# Minibinder variants against a clostridial phosphohydrolase

The target was a phosphohydrolase from Clostridia.

Target sequence: MNKELTREMIKYLNGDVKRINHMLKVRAFSEIIADGEKTDEKTKDVLLSAAAVHDIGIHICEKKYGSTAGCYQEKEGPDEARKLMTSLGFPKDDIERVCFLVAHHHTYTDDMSPDYRILIEADFIVNAFEDSLNEKAVRAARKNIFRTETGKKLLDEMYLGKHCEE

Starting binder: GEITFIAKTNDLKEVGYALQKFFYTYFRFYIIDKKLGKDSLTATFTNKDYDVEAIARKLKGTNEIEVTVTITKAENQ

A model of the two together, with the target as the first chain:
């Protein structure tokens, strides 16, 4: 069902190609990290669904307010994700879990579950390029924020070169 | 620059979450370090232009937390 949700996200964003590509990249990195961490299939399915819609709140904020400034993405994003997932017949528990992840995907906590942790890491990997973070910032996030071995290896290979095995 | 303000709470974790939400929502800052202690929290954020260090400390004898935010220019490359 997460692939159906991905198709509905693309349809929903209706020509917002930058946002569509961002969501697809985060979903792809989420899958890579989940597989490398040997995440169980149920958790992976919820994670990939969350990745497909994690930034949907930005689109609504731009539509409602003309900018993302002062927008409650924490409320708007989950509300839109719920609508899409309900229309596709997702189980209620999966909908609520995805809504939680959408609401919190840019807030780091010490007790994050695997789906939450992987989503945050995948989102950072994509945003490090899209928002032009420098090497020192990526190295600090690798040391202090990233917890998965797969996520750290992706940062090493993509941003820090093959000599960054520390 | 430096700004100091008082949060009407003694919950360092909630202050940390609020800081993350605030800096991401309004400025697209990404957290790159967080250290939670018994009576203090330090969080470091960055974007392409700036680094931010936020230090939250419980005020002794109150239900308040003092937050100091320091912003410096990020190093390019």
């Amino acid at each position: 069902m997460n692939k159906e949700l991905t198709r509905e996200m693309i349809k929903y964003l209706n020509g917002d190609v930058k946002r569509i590509n961002h969501m697809l990249k985060v979903r792809a990195f989420s899958e890579i990290i989940a597989d490398g961490e040997k995440t169980d299939e149920k958790t992976k399915d919820v994670l990939l669904s969350a990745a497909a819609v994690h930034d949907i709140g930005i689109h609504i904020c731009e539509k409602k307010y003309g900018s993302t400034a002062g927008c409650y993405q924490e409320k708007e994003g989950p509300d839109e994700a719920r609508k899409l997932m309900t229309s596709l017949g997702f189980p209620k528990d999966d909908i609520e879990r995805v809504c939680f992840l959408v609401a919190h995907h840019h807030t780091y906590t010490d007790d994050m579950s695997p789906d939450y942790r992987i989503l945050i890491e995948a989102d950072f990997i994509v945003n490090a390029f899209e928002d032009s973070l420098n090497e020192k910032a990526v190295r600090a996030a690798r040391k202090n924020i990233f917890r998965t071995e797969t996520g750290k290896k992706l940062l090493d290979e993509m941003y820090l070169g093959k000599h960054c095995e520390e | 620059g430096e700004i100091t303000f008082i949060a009407k709470t003694n919950d360092l974790k909630e202050v940390g979450y609020a800081l993350q939400k605030f800096f991401y929502t309004y400025f697209r800052f990404y957290i790159i370090d967080k250290k939670l202690g018994k009576d203090s929290l330090t969080a470091t954020f960055t974007n392409k232009d700036y680094d931010v260090e936020a230090i939250a400390r419980k005020l002794k004898g109150t239900n308040e937390i003092e937050v100091t935010v320091t912003i410096t220019k990020a190093e390019n490359q």

All structures and binding effects described here were predicted by computation, and none was measured.

## Y17E/Y26W/I32L/E75Q

In the starting binder, helix residues Y17 and Y26 lay against target T107/T109 and G70, respectively. Strand residue I32 covered target A137, A140 and A141, and loop residue E75 formed a salt bridge with target K136. The predicted call on this variant was worse, and the starting design remained the current lead.

E17 kept its contacts and W26 added target A69, but L32 lost A141 and the uncharged Q75 gave up the salt bridge. Either loss could have contributed.

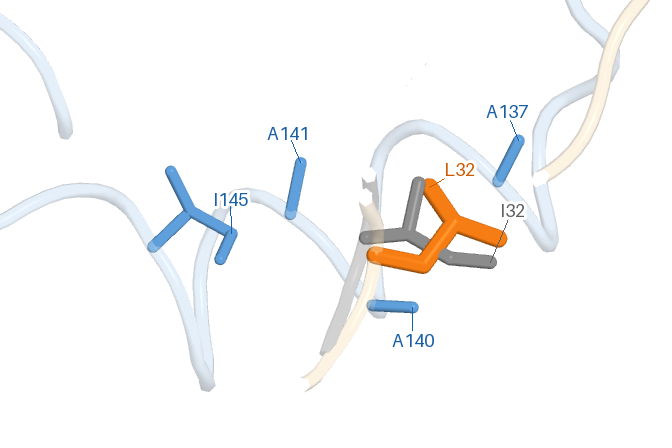
Binder I32L beside target A137, A140, A141 and I145, with the old side chain gray, the new one orange and target residues blue. In every panel, a dashed line is a polar contact in that particular model; only those that persist from model to model count as bonds in the text.

## Y17M/L36M

Binder Y17 rested on target T107 and T109, while L36, on the second strand, grazed target D110. With methionine at both positions, binding was expected to stay about the same, so neither was kept.

M17 reached both threonines, and M36 had no lasting contact. The aromatic ring at 17 appeared dispensable.

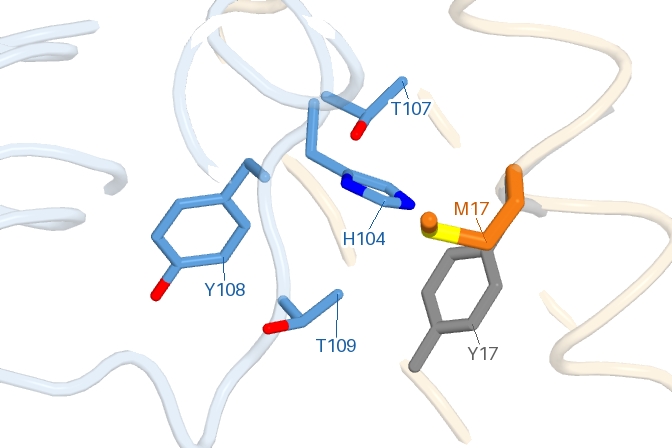
Binder Y17M with target H104, T107, Y108 and T109.

## Y17L/K21S/Y24G/K34I

Besides Y17, this variant replaced binder K21, paired with target E74; Y24, lying on target H106; and strand residue K34, hydrogen-bonded to the target's Y108 backbone. It was predicted to bind as readily as before and was not adopted.

L17 and G24 only brushed their former partners, S21 hydrogen-bonded to E74, and I34 leaned on Y108. Either the original contacts contributed little, or the new ones offset their loss.

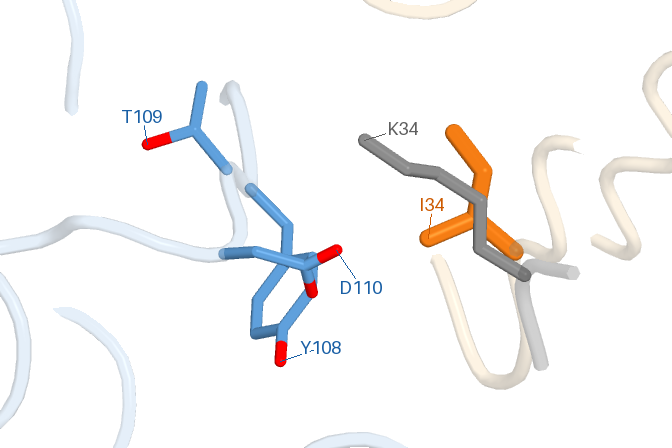
Binder K34I with target Y108, T109 and D110.

## Y17R/T25G/Y26N/Y30H

On the binder's helix, Y17 met the two target threonines, T25 skimmed target T68 and C71, and Y26 touched target G70. Strand residue Y30 sat against target N127, D131 and L133, hydrogen-bonding to D131. These replacements tightened the modelled grip, and the variant became the current lead.

H30 preserved the tyrosine's contacts with a smaller polar ring. R17 retained only T107, G25 and N26 made glancing contacts, and binder K34 lost its hydrogen bond. The contacts did not explain the gain.

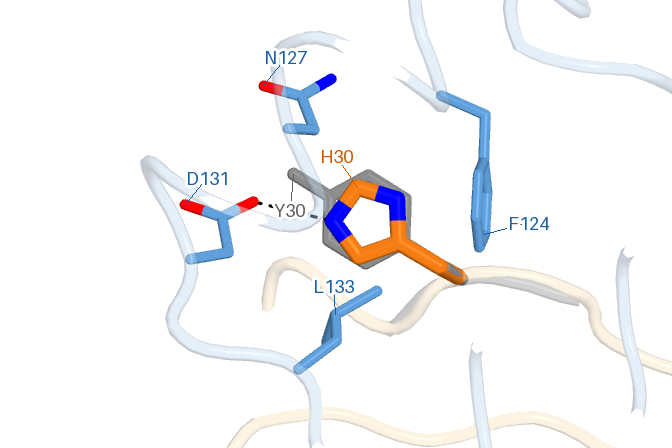
Binder Y30H with target F124, N127, D131 and L133.

## R17F/R28I/I32L/N76K

In the current lead, R17 touched target T107, I32 covered the three target alanines, and N76 lightly met target N134. Loop residue R28 hydrogen-bonded to target N127 and formed a salt bridge with D131. In the prediction, this set seemed to hurt binding, and it was dropped.

F17 regained target T109, but I28 could make neither of arginine's polar interactions, and L32 again missed A141. K76 had no stable contact, and binder E75 lost its salt bridge. The losses probably outweighed the added packing.

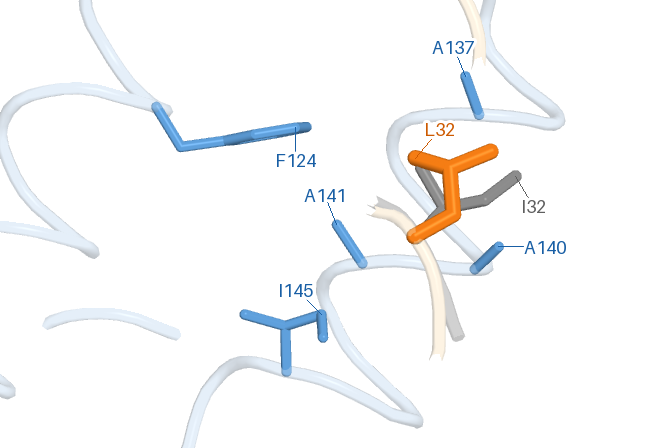
Binder I32L with target F124, A137, A140, A141 and I145.

## Y24S/I32S

Binder Y24 lay on target H106, and I32 supplemented its alanine contacts with a backbone hydrogen bond to target N144. The computed verdict on the two serines was worse, leaving the current lead in place.

S24 still touched H106 and bonded to the target's G70 backbone. S32 made a backbone bond to A141 but lost the packing and the N144 bond, while binder R28 let go of target N127. New hydrogen bonds apparently could not make up for uncovering a nonpolar patch.

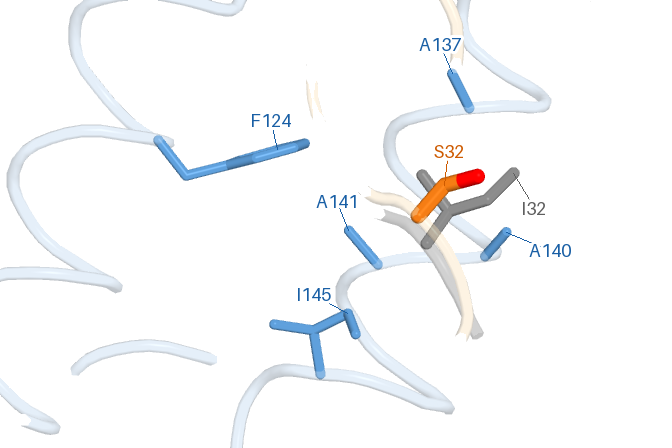
Binder I32S with target F124, A137, A140, A141 and I145.

## Q20L/R28K/D33Y/T46W

Binder Q20, in the helix, rested on target T107 and Y108 and hydrogen-bonded to the Y108 backbone. R28 held target N127 and D131, strand residue D33 touched target N144, and T46, on the third strand, grazed target L133 and A137. With all four replaced, binding was predicted to weaken greatly, and the variant was discarded.

No reliable pose emerged, so new contacts could not be read. Leucine cannot make glutamine's side-chain hydrogen bond, and the two large aromatics might have crowded the interface, but the cause remained unresolved.

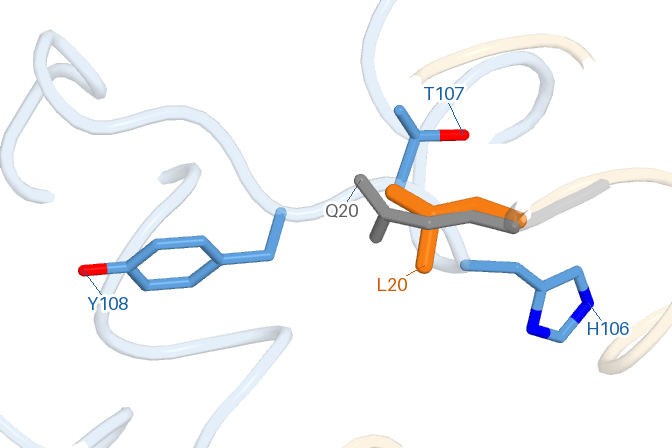
Binder Q20L, laid onto the earlier design's pose, with target H106, T107 and Y108.

## R28L/H30Y/I31F/K48S

Binder R28 and H30 both engaged target N127 and D131, strand residue I31 touched target I145, and loop residue K48 touched target S132. The modelled variant bound far less readily and was set aside.

Y30 added target F124 and F31 added target Y108, while binder D33 and K34 gained polar contacts. However, L28 now lay on target A69, S48 made only faint contacts, binder K21 lost its salt bridge, and I32 slipped off target A141. Extra aromatic packing seemed a poor exchange for those interactions.

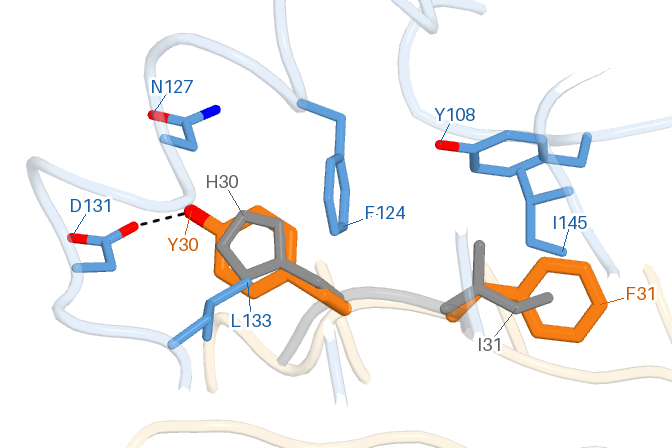
Binder H30Y/I31F with target Y108, F124, N127, D131, L133 and I145.

## R17Y/I32E

Binder R17 met target T107, and I32 spanned the target's alanine patch. The two replacements loosened the predicted grip, so the current lead stood.

Y17 recovered target T109, and binder Y24 and K34 gained hydrogen bonds. E32 kept its backbone bond but packed only against A140, and binder E75 lost its salt bridge. A carboxylate was probably ill suited to this nonpolar surface, though undoing R17 could also have mattered.

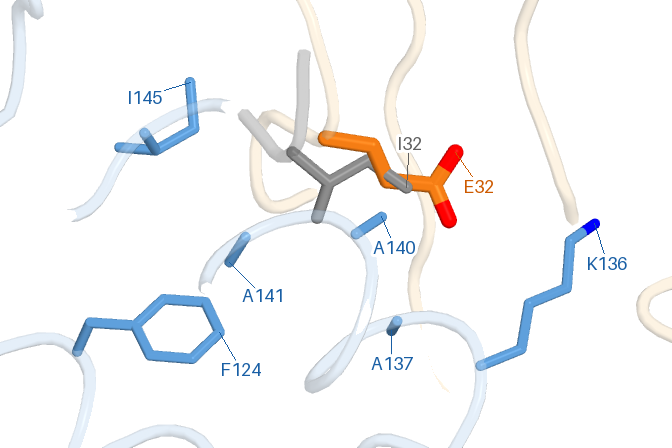
Binder I32E with target F124, K136, A137, A140, A141 and I145.

## G25T/R28K/H30R/A74T

Binder G25 skimmed target T68 through G70, and binder loop residue A74 skimmed target N134. R28 and H30 shared target N127 and D131. On the computed evidence, this combination seemed to hurt binding and was not retained.

R30 formed salt bridges with target D123 and D131, T25 settled on G70, and T74 changed little. K28 kept the positive charge but made no lasting contact, suggesting that position 28 needed arginine's reach and hydrogen-bonding geometry.

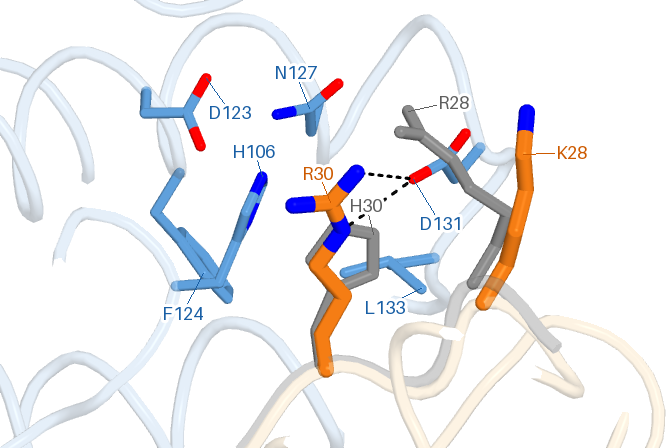
Binder H30R/R28K with target H106, D123, F124, N127, D131 and L133.

## I31V/N76M

Binder I31 lay against target I145, and N76 was at the fringe, near target N134. The predicted call was no difference, and the current lead was unchanged.

V31 still reached I145, M76 had no persistent partner, and binder Q20 lost its packing on target Y108. A smaller branched side chain appeared sufficient at 31.

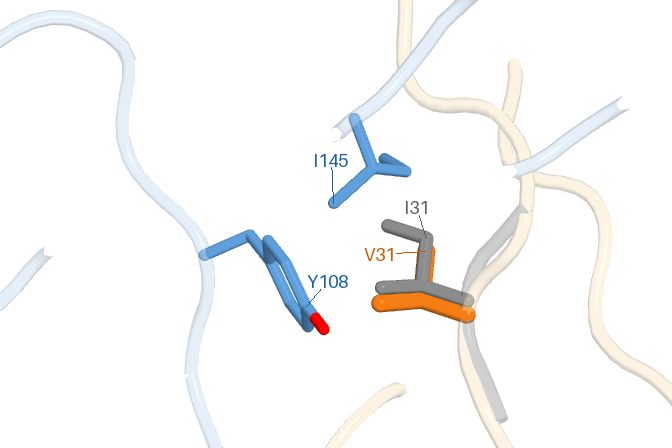
Binder I31V with target Y108 and I145.

## N26Q/I32K

Binder N26 just reached target A69, while I32 covered target A137, A140 and A141. Once these replacements were introduced, binding was expected to weaken sharply, and both were rejected.

Q26 made the same faint contact. K32 kept A137, A140 and the backbone bond but lost A141. That modest change hardly explained so large a drop; the cost of holding a charge against nonpolar residues was a plausible addition.

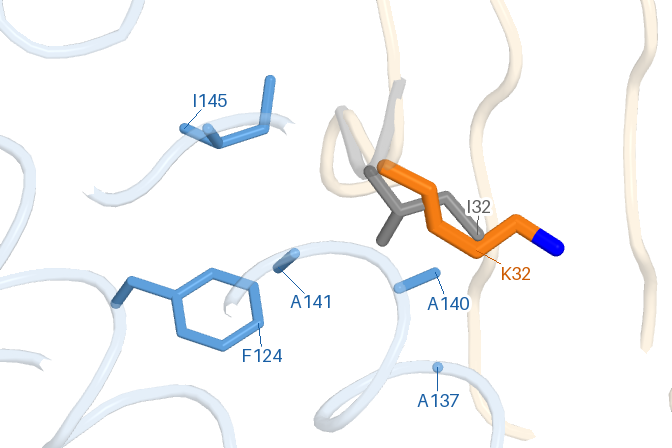
Binder I32K with target F124, A137, A140, A141 and I145.

## K13R/K34Y

Binder K13, in the helix, had no regular target partner, and K34 only brushed target Y108 and T109. The resulting variant was predicted to bind more readily and became the current lead.

R13 formed a salt bridge with target D110, Y34 lay across Y108, T109 and D110, and binder I31 also reached Y108. Both replacements engaged the same target loop, probably through complementary charge and broad ring contact, though their shares could not be separated.

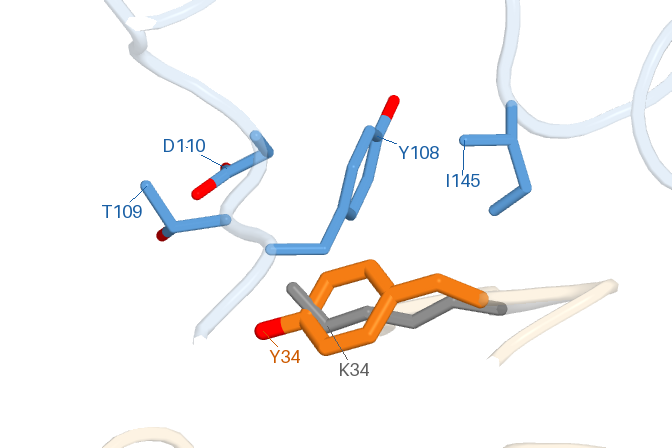
Binder K34Y with target Y108, T109, D110 and I145.

## K21V/Y34W

Binder K21 formed a salt bridge with target E74, and Y34 covered target Y108 through D110. Replacing both left the modelled grip as it was, and neither was carried forward from this variant.

V21 merely grazed target E74 and T107, while W34 kept Y108 and T109 but not D110. Binder R17 gained target H104, and T46 lost target A137. As with K21S, the lysine's salt bridge appeared expendable.

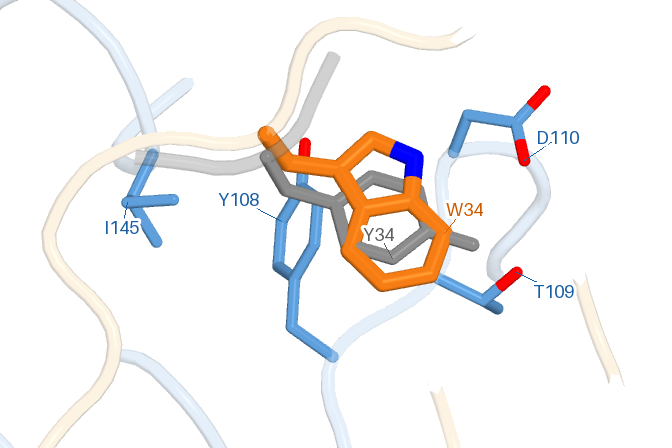
Binder Y34W with target Y108, T109, D110 and I145.

## R17Q/K21R/R28L/Y34F

Binder R17 touched target T107, K21 paired with target E74, R28 held target N127 and D131, and Y34 spanned three target loop residues. This set seemed to hurt predicted binding, so the current lead stayed.

Q17 kept T107, and R21 kept the salt bridge while adding target G70 and C71. L28, however, scarcely reached D131, and F34 touched only Y108. The lost polar bonds at 28 and reduced coverage at 34 were the likely costs.

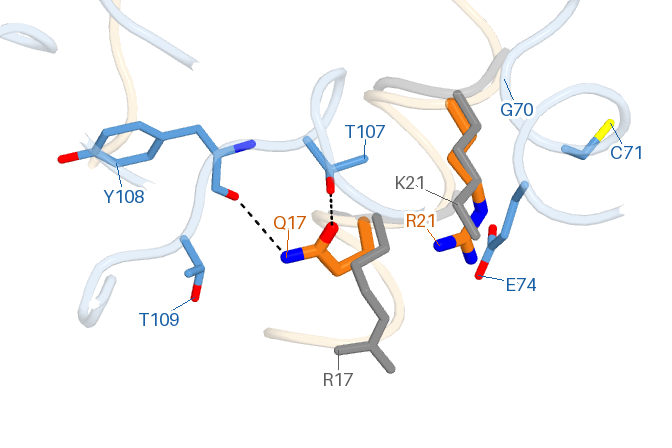
Binder K21R/R17Q with target G70, C71, E74, T107, Y108 and T109.

## G16S/K21V

Binder G16, in the helix, had no consistent target contact, and K21 was still paired with target E74. The computed verdict was better, making this variant the current lead.

S16 brushed target Y108, and V21 rested on target G70 and E74. Binder R17 took over the E74 salt bridge, bonded to the target's A103 backbone and touched H104, although T46 lost target A137. Removing the lysine may have freed E74 for the arginine. K21V had brought no gain alongside Y34W, however, so it could not take sole credit.

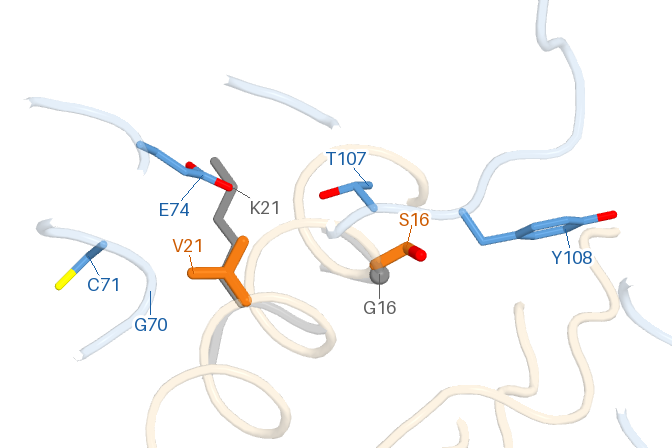
Binder K21V/G16S with target G70, C71, E74, T107 and Y108.

## Y24F/D33N/L36K/F45L

Binder Y24, D33 and L36 lay against target H106, N144 and D110, respectively, while F45, on the third strand, had no stable target contact. With these replacements, binding was predicted to improve, and all four passed into the current lead.

F24 and N33 kept the same partners, K36 only grazed D110, and L45 still made no steady contact. The contacts offered no clear explanation, although a more positive binder might have suited the target's acidic D110 and D111.

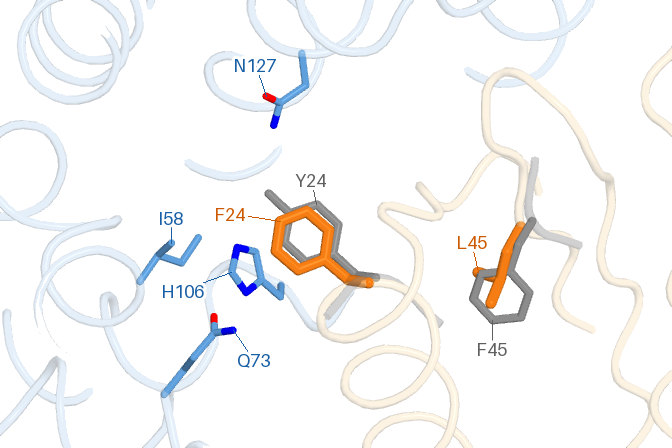
Binder Y24F/F45L with target I58, Q73, H106 and N127.

## R13F/Y34I

Binder R13 by now formed salt bridges with target D110 and D111, and Y34 covered target Y108 through D110. The variant bound less readily in the model and was not kept.

F13 lay on target T107 and T109 but could not pair with the aspartates, and I34 barely reached target Y108 and I145. Charge pairing and broad coverage of this loop both diminished, which probably accounted for the decline.

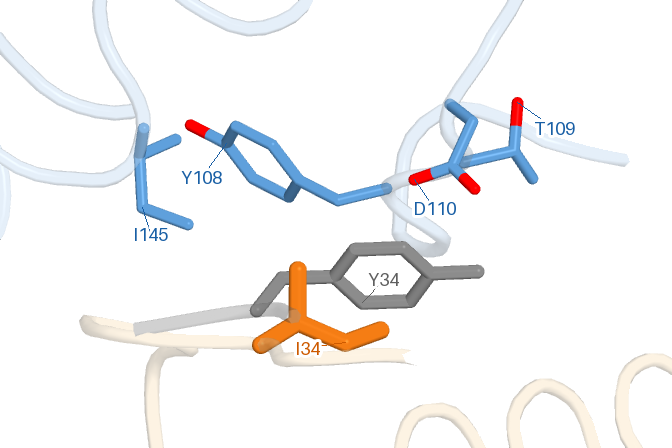
Binder Y34I with target Y108, T109, D110 and I145.

## What the predictions favored

The best design combined Y17R/T25G/Y26N/Y30H, K13R/K34Y, G16S/K21V and Y24F/D33N/L36K/F45L. It was predicted to bind far better than the start, with a confidently modelled interface.

Final binder: GEITFIAKTNDLREVSRALQVFFFGNFRFHIINYKKGKDSLTATLTNKDYDVEAIARKLKGTNEIEVTVTITKAENQ

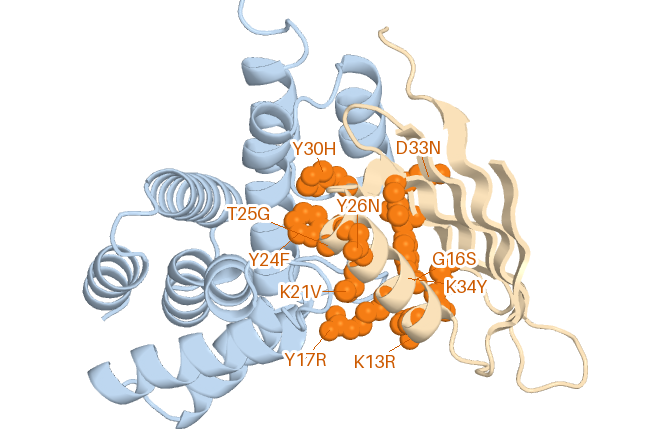
The whole final complex, with the target pale blue, the binder pale orange and side chains that differ from the start as orange spheres.

Because replacements always came in groups, these preferences were inferences. The most consistent were for isoleucine at binder position 32, covering target A137, A140 and A141, and arginine at 28, holding target N127 and D131. Every variant replacing either was predicted to bind worse.

The predictions also favored binder arginines at 13, facing target D110 and D111, and at 17, facing target E74 with a small valine nearby at 21. Tyrosine at 34 covered the target's Y108 loop, and tryptophan seemed tolerable. Binder H30 supplied a polar ring for target D131, F24 a ring for target H106, and position 31 a branched nonpolar side chain for target I145. Binder Q20 and E75, bonded to target Y108 and K136, looked worth keeping on thinner evidence.

The predictions argued against charge, serine or even leucine at binder position 32, against lysine or nonpolar residues at 28, and against trading the salt bridges at 13 for aromatic packing.